Researcher: The target is a DUF5643 domain-containing protein from an unclassified Paraclostridium, possibly just one domain of it.

Target sequence: MNGEWVFEFKTDRKDLELDTKSLKLNQSFELGKDETITLKEYRTNALGPNIIYDRNIHNKDLVSYDIKLLGKDNLGNDVEFYLINANENKGKLTLSNLEENLDKNATELKLVPYAAKQPNTSGKMSDDFKKIGDAFTINLNELK

Starting minibinder, 85 residues: SFEEKIEEIIDEAEKELKELVKNGASFDDIEEVLLKYKLKAKEEAEKSGVKKLKVEQRFVFEDAKGERIIFQFPFDYKSKSKDSN

In silico complex, binder last:
């Protein structure tokens, strides 16, 4: 038995790390009295974009928040980022579909932030998303 | 059943991710494993002929330092159909 799956992932990951472009973000949103999040970085590679945010947790109760960013690119295509993972300090958002990337000709994203309270236990997710801030833009021409 | 197979994939993912988190694996290593299980779910959906599959599973683990880590399995599959407009 060989580790063909492991080899394939290592090869793809190395290619993705070498091919990453990014830009800085600085948008902040309040999650009630519980938490402030600040978008810090937009990263992209062949598997698609990720958005990294910092968490400033004010209330360490048993609740946490799921995050989505919903909107459109400048070409009119729908764009959705959803939370893939988080620890106590950071969270990471990615596109909602496995096989999709942004349109390669897109130069701007206009996104609206949403959040839903979730329990701090494993299980099925709540779908009670509410708008938490105004629309903001990401200028993809700033990618380096 | 298809639902049971998806539940098995989610259970397997939870077990493997829990071990990785306990062992201090990086987010990048963990995301590779999560991608593996998302692909397994996609394959199962294709084999079963379902038109849509939406998985909204949340995992909450403790890492090696005792800190809480959250992973989500936000997977939204739609089959490609020749009947789409």
């Amino acid at each position: 038995m060989n580790g063909e799956w492991v080899f394939e992932f290592k090869t793809d990951r190395k290619d993705l790390e070498l091919d990453t472009k990014s830009l800085k973000l600085n948008q902040s949103f309040e999650l009630g009295k519980d938490e402030t999040i600040t978008l810090k970085e937009y990263r992209t590679n062949a598997l698609g974009p990720n958005i990294i945010y910092d968490r400033n947790i004010h209330n360490k109760d048993l609740v946490s928040y799921d995050i989505k960013l919903l909107g459109k690119d400048n070409l009119g295509n729908d764009v959705e980022f959803y939370l893939i993972n988080a620890n106590e300090n950071k969270g990471k958002l990615t596109l909602s579909n496995l096989e999709e990337n942004l349109d390669k000709n897109a130069t701007e994203l206009k996104l609206v932030p949403y959040a839903a309270k979730q329990p701090n236990t494993s299980g099925k997710m709540s779908d009670d998303f509410k708008k938490i801030g105004d629309a903001f833009t990401i200028n993809l021409n700033e990618l380096k | 059943s298809f639902e049971e197979k998806i539940e098995e994939i989610i259970d397997e993912a939870e077990k493997e991710l829990k071990e990785l988190v306990k062992n201090g694996a990086s987010f990048d290593d963990i995301e590779e494993v999560l991608l593996k299980y998302k692909l397994k779910a996609k394959e199962e959906a294709e084999k079963s002929g379902v038109k849509k599959l939406k998985v909204e599973q949340r995992f909450v683990f403790e890492d090696a330092k005792g800190e809480r880590i959250i992973f989500q399995f936000p997977f939204d599959y739609k089959s490609k159909s020749k009947d789409s407009n």

Where does the binder sit?

Modeller: Its second strand pairs with the target strand from Tyr82 to Ala86, and its first follows the target loop from Gln118 to Met125. Its second helix faces target Arg13, Lys92 and Leu98. All structures and binding effects here are computed rather than measured.

Researcher: Would changing Glu31 to Asp, Leu35 to Arg and Lys42 to Tyr in that helix hurt the binder's grip?

Modeller: No, predicted binding holds steady, and the starting design remains the parent, the one each variant builds on. The shorter Asp31 still hydrogen-bonds to target Asn85 and pairs with target Lys92. Arg35 reaches target Leu47, while Tyr42 gives up a salt bridge to target Glu99, so gains and losses may cancel.

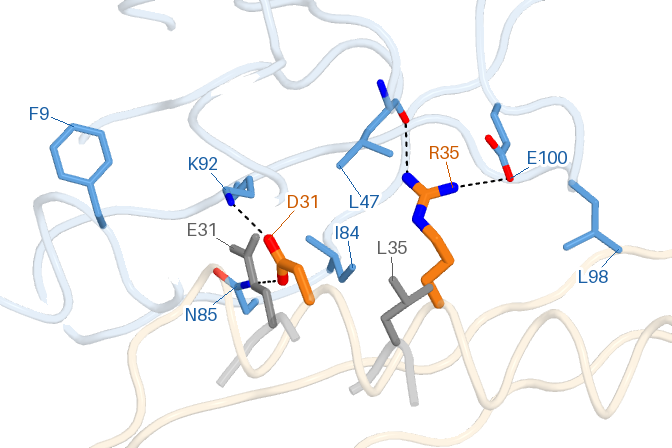
Glu31 to Asp and Leu35 to Arg, with old side chains gray, new ones orange, and target residues, including Leu47, Asn85 and Lys92, blue. Each close-up shows one of several predicted models, with close polar atoms joined by dashes; the text follows the consensus of the predictions, so the two can differ.

Researcher: Does Lys42 to Arg with Gln57 to Tyr hurt or help?

Modeller: It is predicted to help, and becomes the parent. Arg42 keeps the bridge to target Glu99 and leans against target Leu98. On the first strand, Tyr57 rests on target Gly123, which glutamine only grazed. A flat ring may suit the exposed backbone of a glycine, though either change could be responsible.

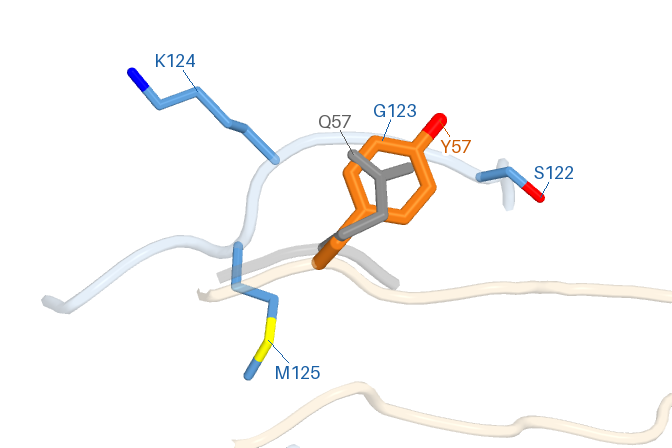
Gln57 to Tyr beside target Gly123, Lys124 and Met125.

Researcher: Would Arg68 to Ile and Gln72 to Asn, on the second strand, disrupt binding?

Modeller: No, modelled binding looks undisturbed, and the parent stays. Ile68 loses arginine's contact with target Asn120 but retains the backbone hydrogen bond to target Glu88. Asn72, a shorter amide, preserves glutamine's bonds to target Asp66, Leu83 and Ile84.

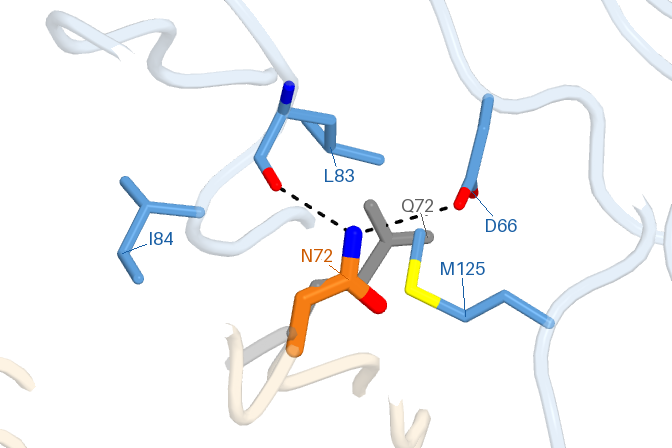
Gln72 to Asn with target Asp66, Leu83, Ile84 and Met125.

Researcher: Rank Tyr57 to Gly plus Ile70 to Ala against the parent.

Modeller: The parent is predicted to bind far more strongly. Its Tyr57 covers target Gly123, and its Ile70 pairs backbones with target Ala86. The variant cannot be placed reliably, so its contacts are unknown. Both replacements favor strands less, which may undermine the binder's sheet.

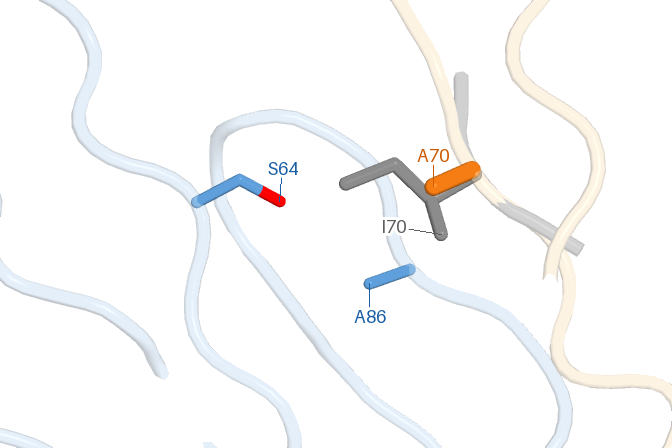
Ile70 to Ala, overlaid on the parent's pose, near target Ser64 and Ala86.

Researcher: Would Pro74 to Val loosen the binder's hold?

Modeller: No, predicted binding improves greatly, making this the parent. Val74, on the second strand, keeps proline's contact with target Tyr82 and adds target Met125. Binder Glu56 also gains a salt bridge to target Lys68. Valine's branched side chain and free backbone NH probably suit a strand better than proline's ring.

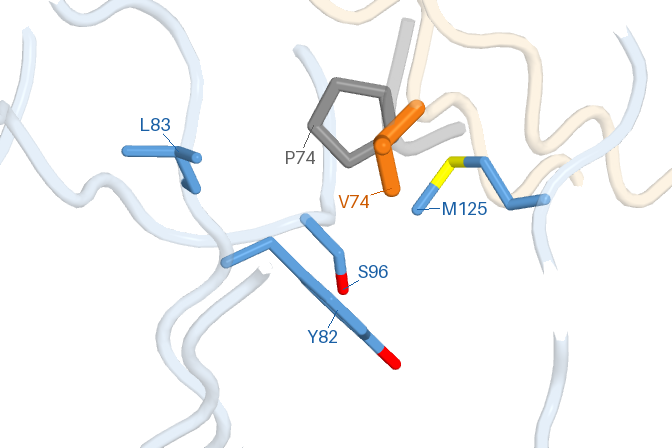
Pro74 to Val near target Tyr82 and Met125.

Researcher: Say whether Glu56 to Ile with Arg58 to His, on the first strand, hurts or helps.

Modeller: It hurts badly in the prediction. Ile56 meets target Tyr82 but forfeits the bridge to target Lys68. His58 bonds to the target loop's backbone, yet loses arginine's reach to target Ser64, Gln118 and Met125. Binder Gln72 and Val74 also slip off that methionine. The new contacts apparently cannot repay these losses.

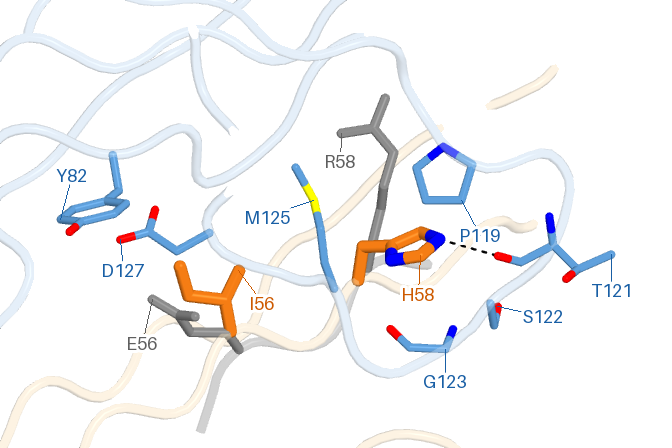
Glu56 to Ile and Arg58 to His with target Tyr82, Thr121, Gly123 and Met125.

Researcher: Would Leu39 to Ala and Lys47 to Leu, in the second helix, disrupt binding?

Modeller: Yes, severe disruption is predicted. Leu39 lies against target Trp5 and Leu98, and alanine holds neither. Binder position 47 makes no lasting contact either way. Lost hydrophobic packing is a plausible cause, though the changes are not separated.

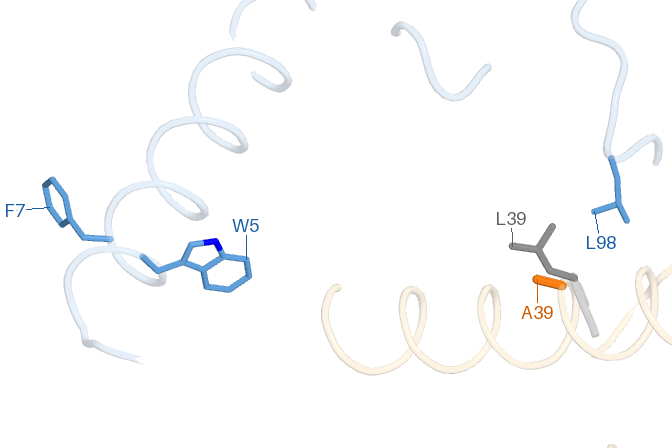
Leu39 to Ala facing target Trp5, Phe7 and Leu98.

Researcher: Which binds more strongly, the parent or a variant with Asp29 to Gly and Leu39 to Glu?

Modeller: The parent, by a wide computed margin. Gly29 loses the salt bridge to target Arg13, and Glu39 leaves target Trp5 and Leu98. Glycine can loosen a helix and a carboxylate suits a greasy patch poorly, so both may contribute.

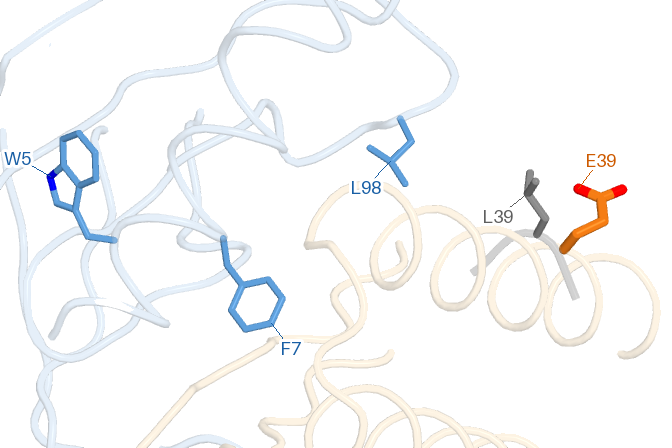
Leu39 to Glu facing target Trp5, Phe7 and Leu98.

Researcher: Would Phe27 to Met, Lys38 to Leu and Arg68 to Ile hurt the grip?

Modeller: No, they are expected to improve it, and all three carry forward. Flexible Met27 keeps the contact with target Asn85 and adds target Ala86. Leu38 replaces lysine against target Leu98, plausibly a better hydrophobic match. Ile68 again retains only the backbone bond to target Glu88. The credit belongs to the set.

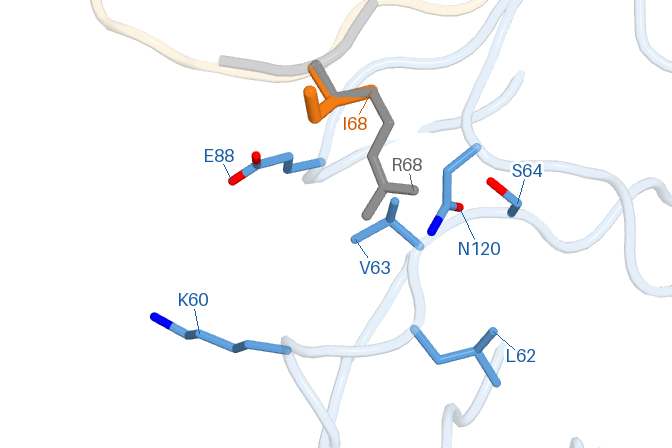
Arg68 to Ile near target Val63, Glu88 and Asn120.

Researcher: Does changing binder Asp11 to Ala and Ser84 to Leu hurt or help?

Modeller: Neither, by prediction, so the parent stays. One sits in the first helix and the other in the tail, and neither engages the target steadily before or after.

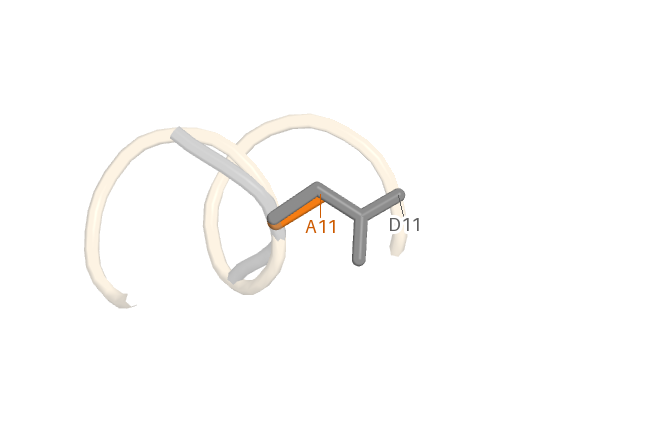
Asp11 to Ala, with no target residue close enough to draw.

Researcher: Would Gln72 to Asn alone disrupt binding?

Modeller: No, computed binding is about the same, and glutamine stays. Asparagine makes the same hydrogen bonds to target Asp66, Leu83 and Ile84 and still touches target Met125. Either amide length seems to fit.

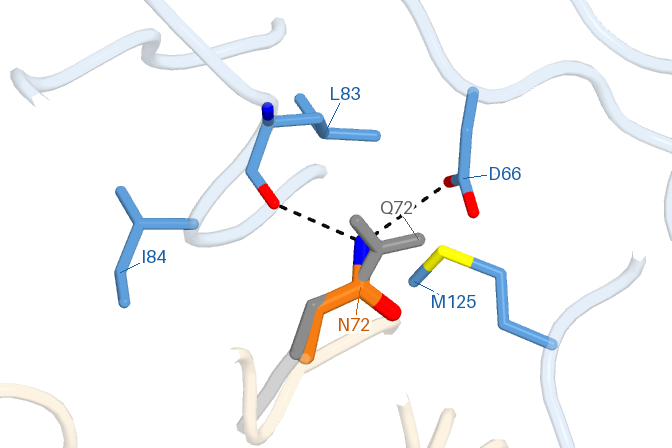
Gln72 to Asn among target Asp66, Leu83, Ile84 and Met125.

Researcher: How does Leu35 to Asn rank against the parent?

Modeller: They look equivalent in the prediction, so leucine remains. Both residues merely brush target Leu98, suggesting that this helix position contributes little, whether polar or hydrophobic.

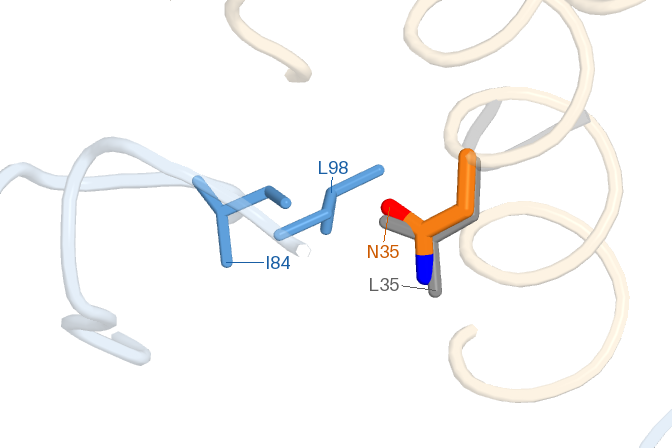
Leu35 to Asn near target Ile84 and Leu98.

Researcher: Would Glu46 to Lys weaken the binder's hold?

Modeller: No, binding is expected to hold steady, and the parent is unchanged. Neither side chain makes a stable target contact from this spot on the second helix, probably why reversing the charge is tolerated.

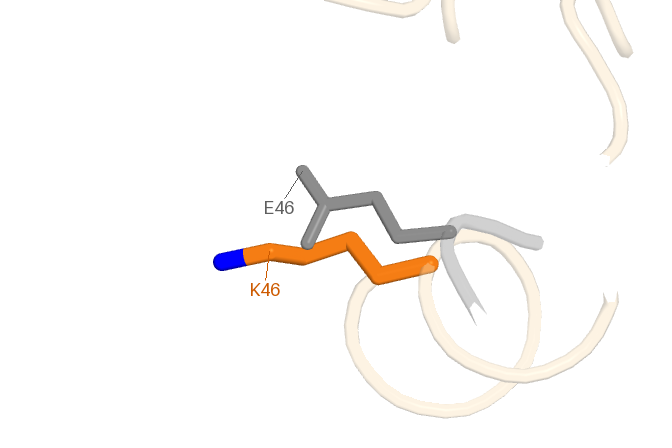
Glu46 to Lys, with no target residue near enough to show.

Researcher: Say whether Glu32 to Lys with Ile69 to Val hurts or helps.

Modeller: It sharply hurts predicted binding. Glu32 rests on target Phe9 and pairs with target Arg13. Lysine does neither, and binder Asp29 loses its own bridge to that arginine. Charge repulsion is a likely factor, but the smaller Val69 also draws back from target Asn87 and may share the blame.

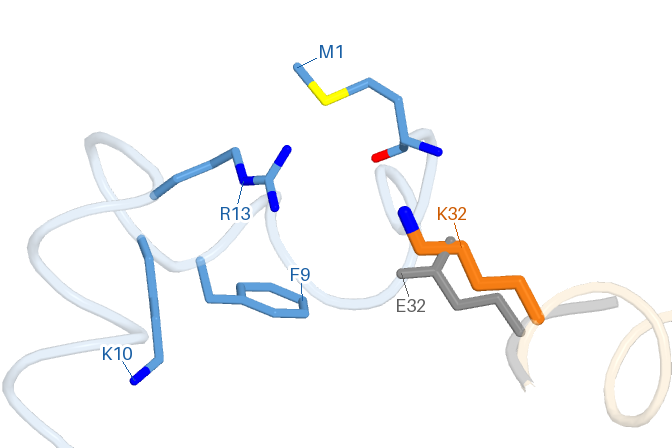
Glu32 to Lys beside target Phe9, Lys10 and Arg13.

Researcher: Would Phe71 to Asn with Gln72 to Asn disrupt binding?

Modeller: Yes, modelled binding weakens. The Phe71 ring lies on target Asn85, which Asn71 hardly reaches, while Asn72 keeps its hydrogen bonds. Since Gln72 to Asn alone is neutral in this parent, losing the ring is the likely cause.

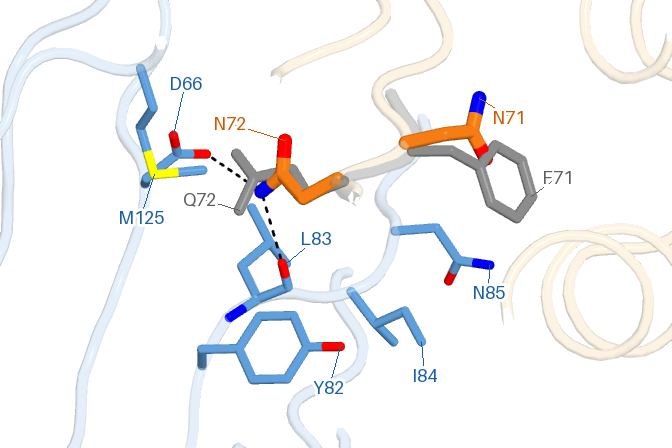
Phe71 to Asn and Gln72 to Asn with target Asp66, Ile84 and Asn85.

Researcher: Rank Asp29 to Gln against the parent.

Modeller: The parent is predicted to be far stronger. Neutral glutamine loses the salt bridge to target Arg13 and finds no other partner, suggesting that the negative charge matters. The bridge from binder Glu56 to target Lys68 also disappears, for no evident local reason.

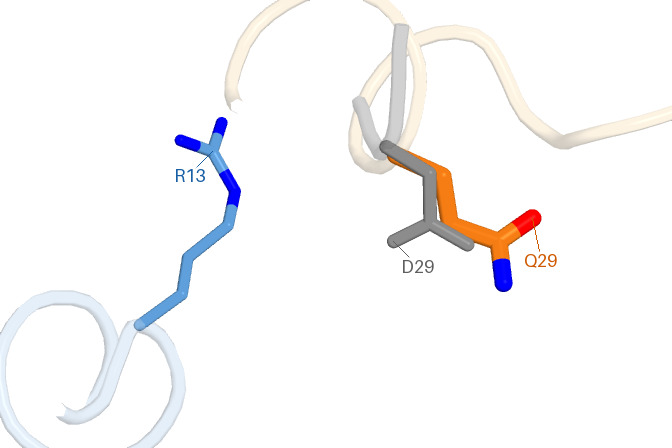
Asp29 to Gln beside target Arg13.

Researcher: Would Gly66 to Val, Phe71 to Lys and Val74 to Asn, all on the second strand, hurt the grip?

Modeller: Yes, predicted binding falls steeply, with no dependable placement on the target. In the parent, Gly66 skims target Glu88, while Phe71 and Val74 sit against target Asn85 and Tyr82. Making those two hydrophobic residues polar may be costly, or valine may strain a backbone shaped for glycine.

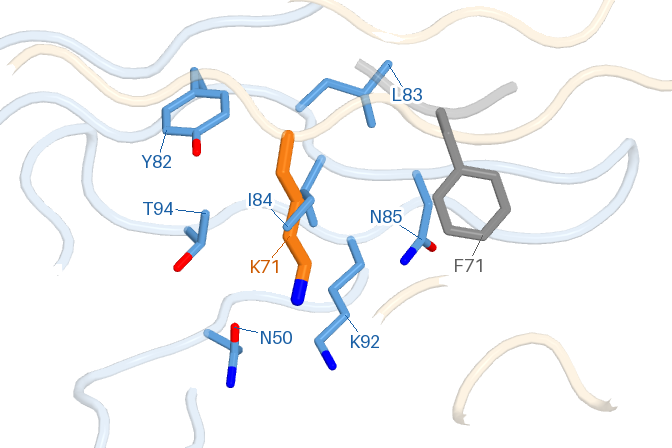
Phe71 to Lys, overlaid on the parent's pose, near target Ile84, Asn85 and Lys92.

Researcher: Do Tyr57 to Glu, Ile70 to Thr and Val74 to Ile hurt or help?

Modeller: They are predicted to hurt greatly. Glu57 scarcely meets target Gly123 and Lys124, where tyrosine lay. Thr70 keeps its backbone pairing with target Ala86 and adds a hydrogen bond, and Ile74 touches target Met125 as well as Tyr82. The missing ring is a reasonable suspect, but no change is isolated.

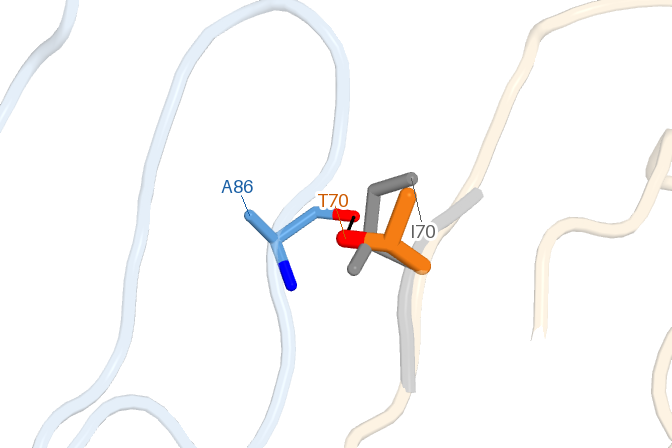
Ile70 to Thr beside target Ala86.

Researcher: Which design comes out best overall?

Modeller: The one carrying Phe27 to Met, Lys38 to Leu, Lys42 to Arg, Gln57 to Tyr, Arg68 to Ile and Pro74 to Val. Its predicted binding is far better than the starting design's, and its interface is confidently modelled.

Final sequence: SFEEKIEEIIDEAEKELKELVKNGASMDDIEEVLLKYLLKAREEAEKSGVKKLKVEYRFVFEDAKGEIIIFQFVFDYKSKSKDSN

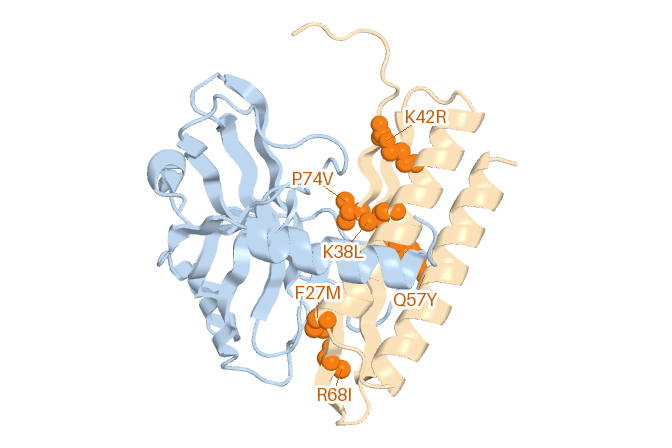
The whole final complex, with the target pale blue, the binder pale orange and side chains that differ from the start as orange spheres.

Researcher: What does this target want from a binder?

Modeller: The predictions favor a regular second strand, paired through binder positions 70 and 72 with target Ala86 and Ile84. That strand does well with phenylalanine at 71, either amide at 72, and valine in place of proline at 74, the only improvement traced to a single change. Along the first strand, the favored designs have an acid at 56 for target Lys68, with tyrosine at 57 and arginine at 58 against the target loop.

On the second helix, the predictions favor acids at 29 and 32 facing target Arg13, leucines at 38 and 39 near target Leu98, methionine at 27 and arginine at 42. Of these, only Asp29 is supported by a lone change. Binder positions 11, 35, 46 and 84 tolerate the replacements tried.

The predictions argue against removing negative charge near target Arg13, shrinking or charging binder Leu39, and trading the binder's rings at 57 and 71 for small or polar side chains.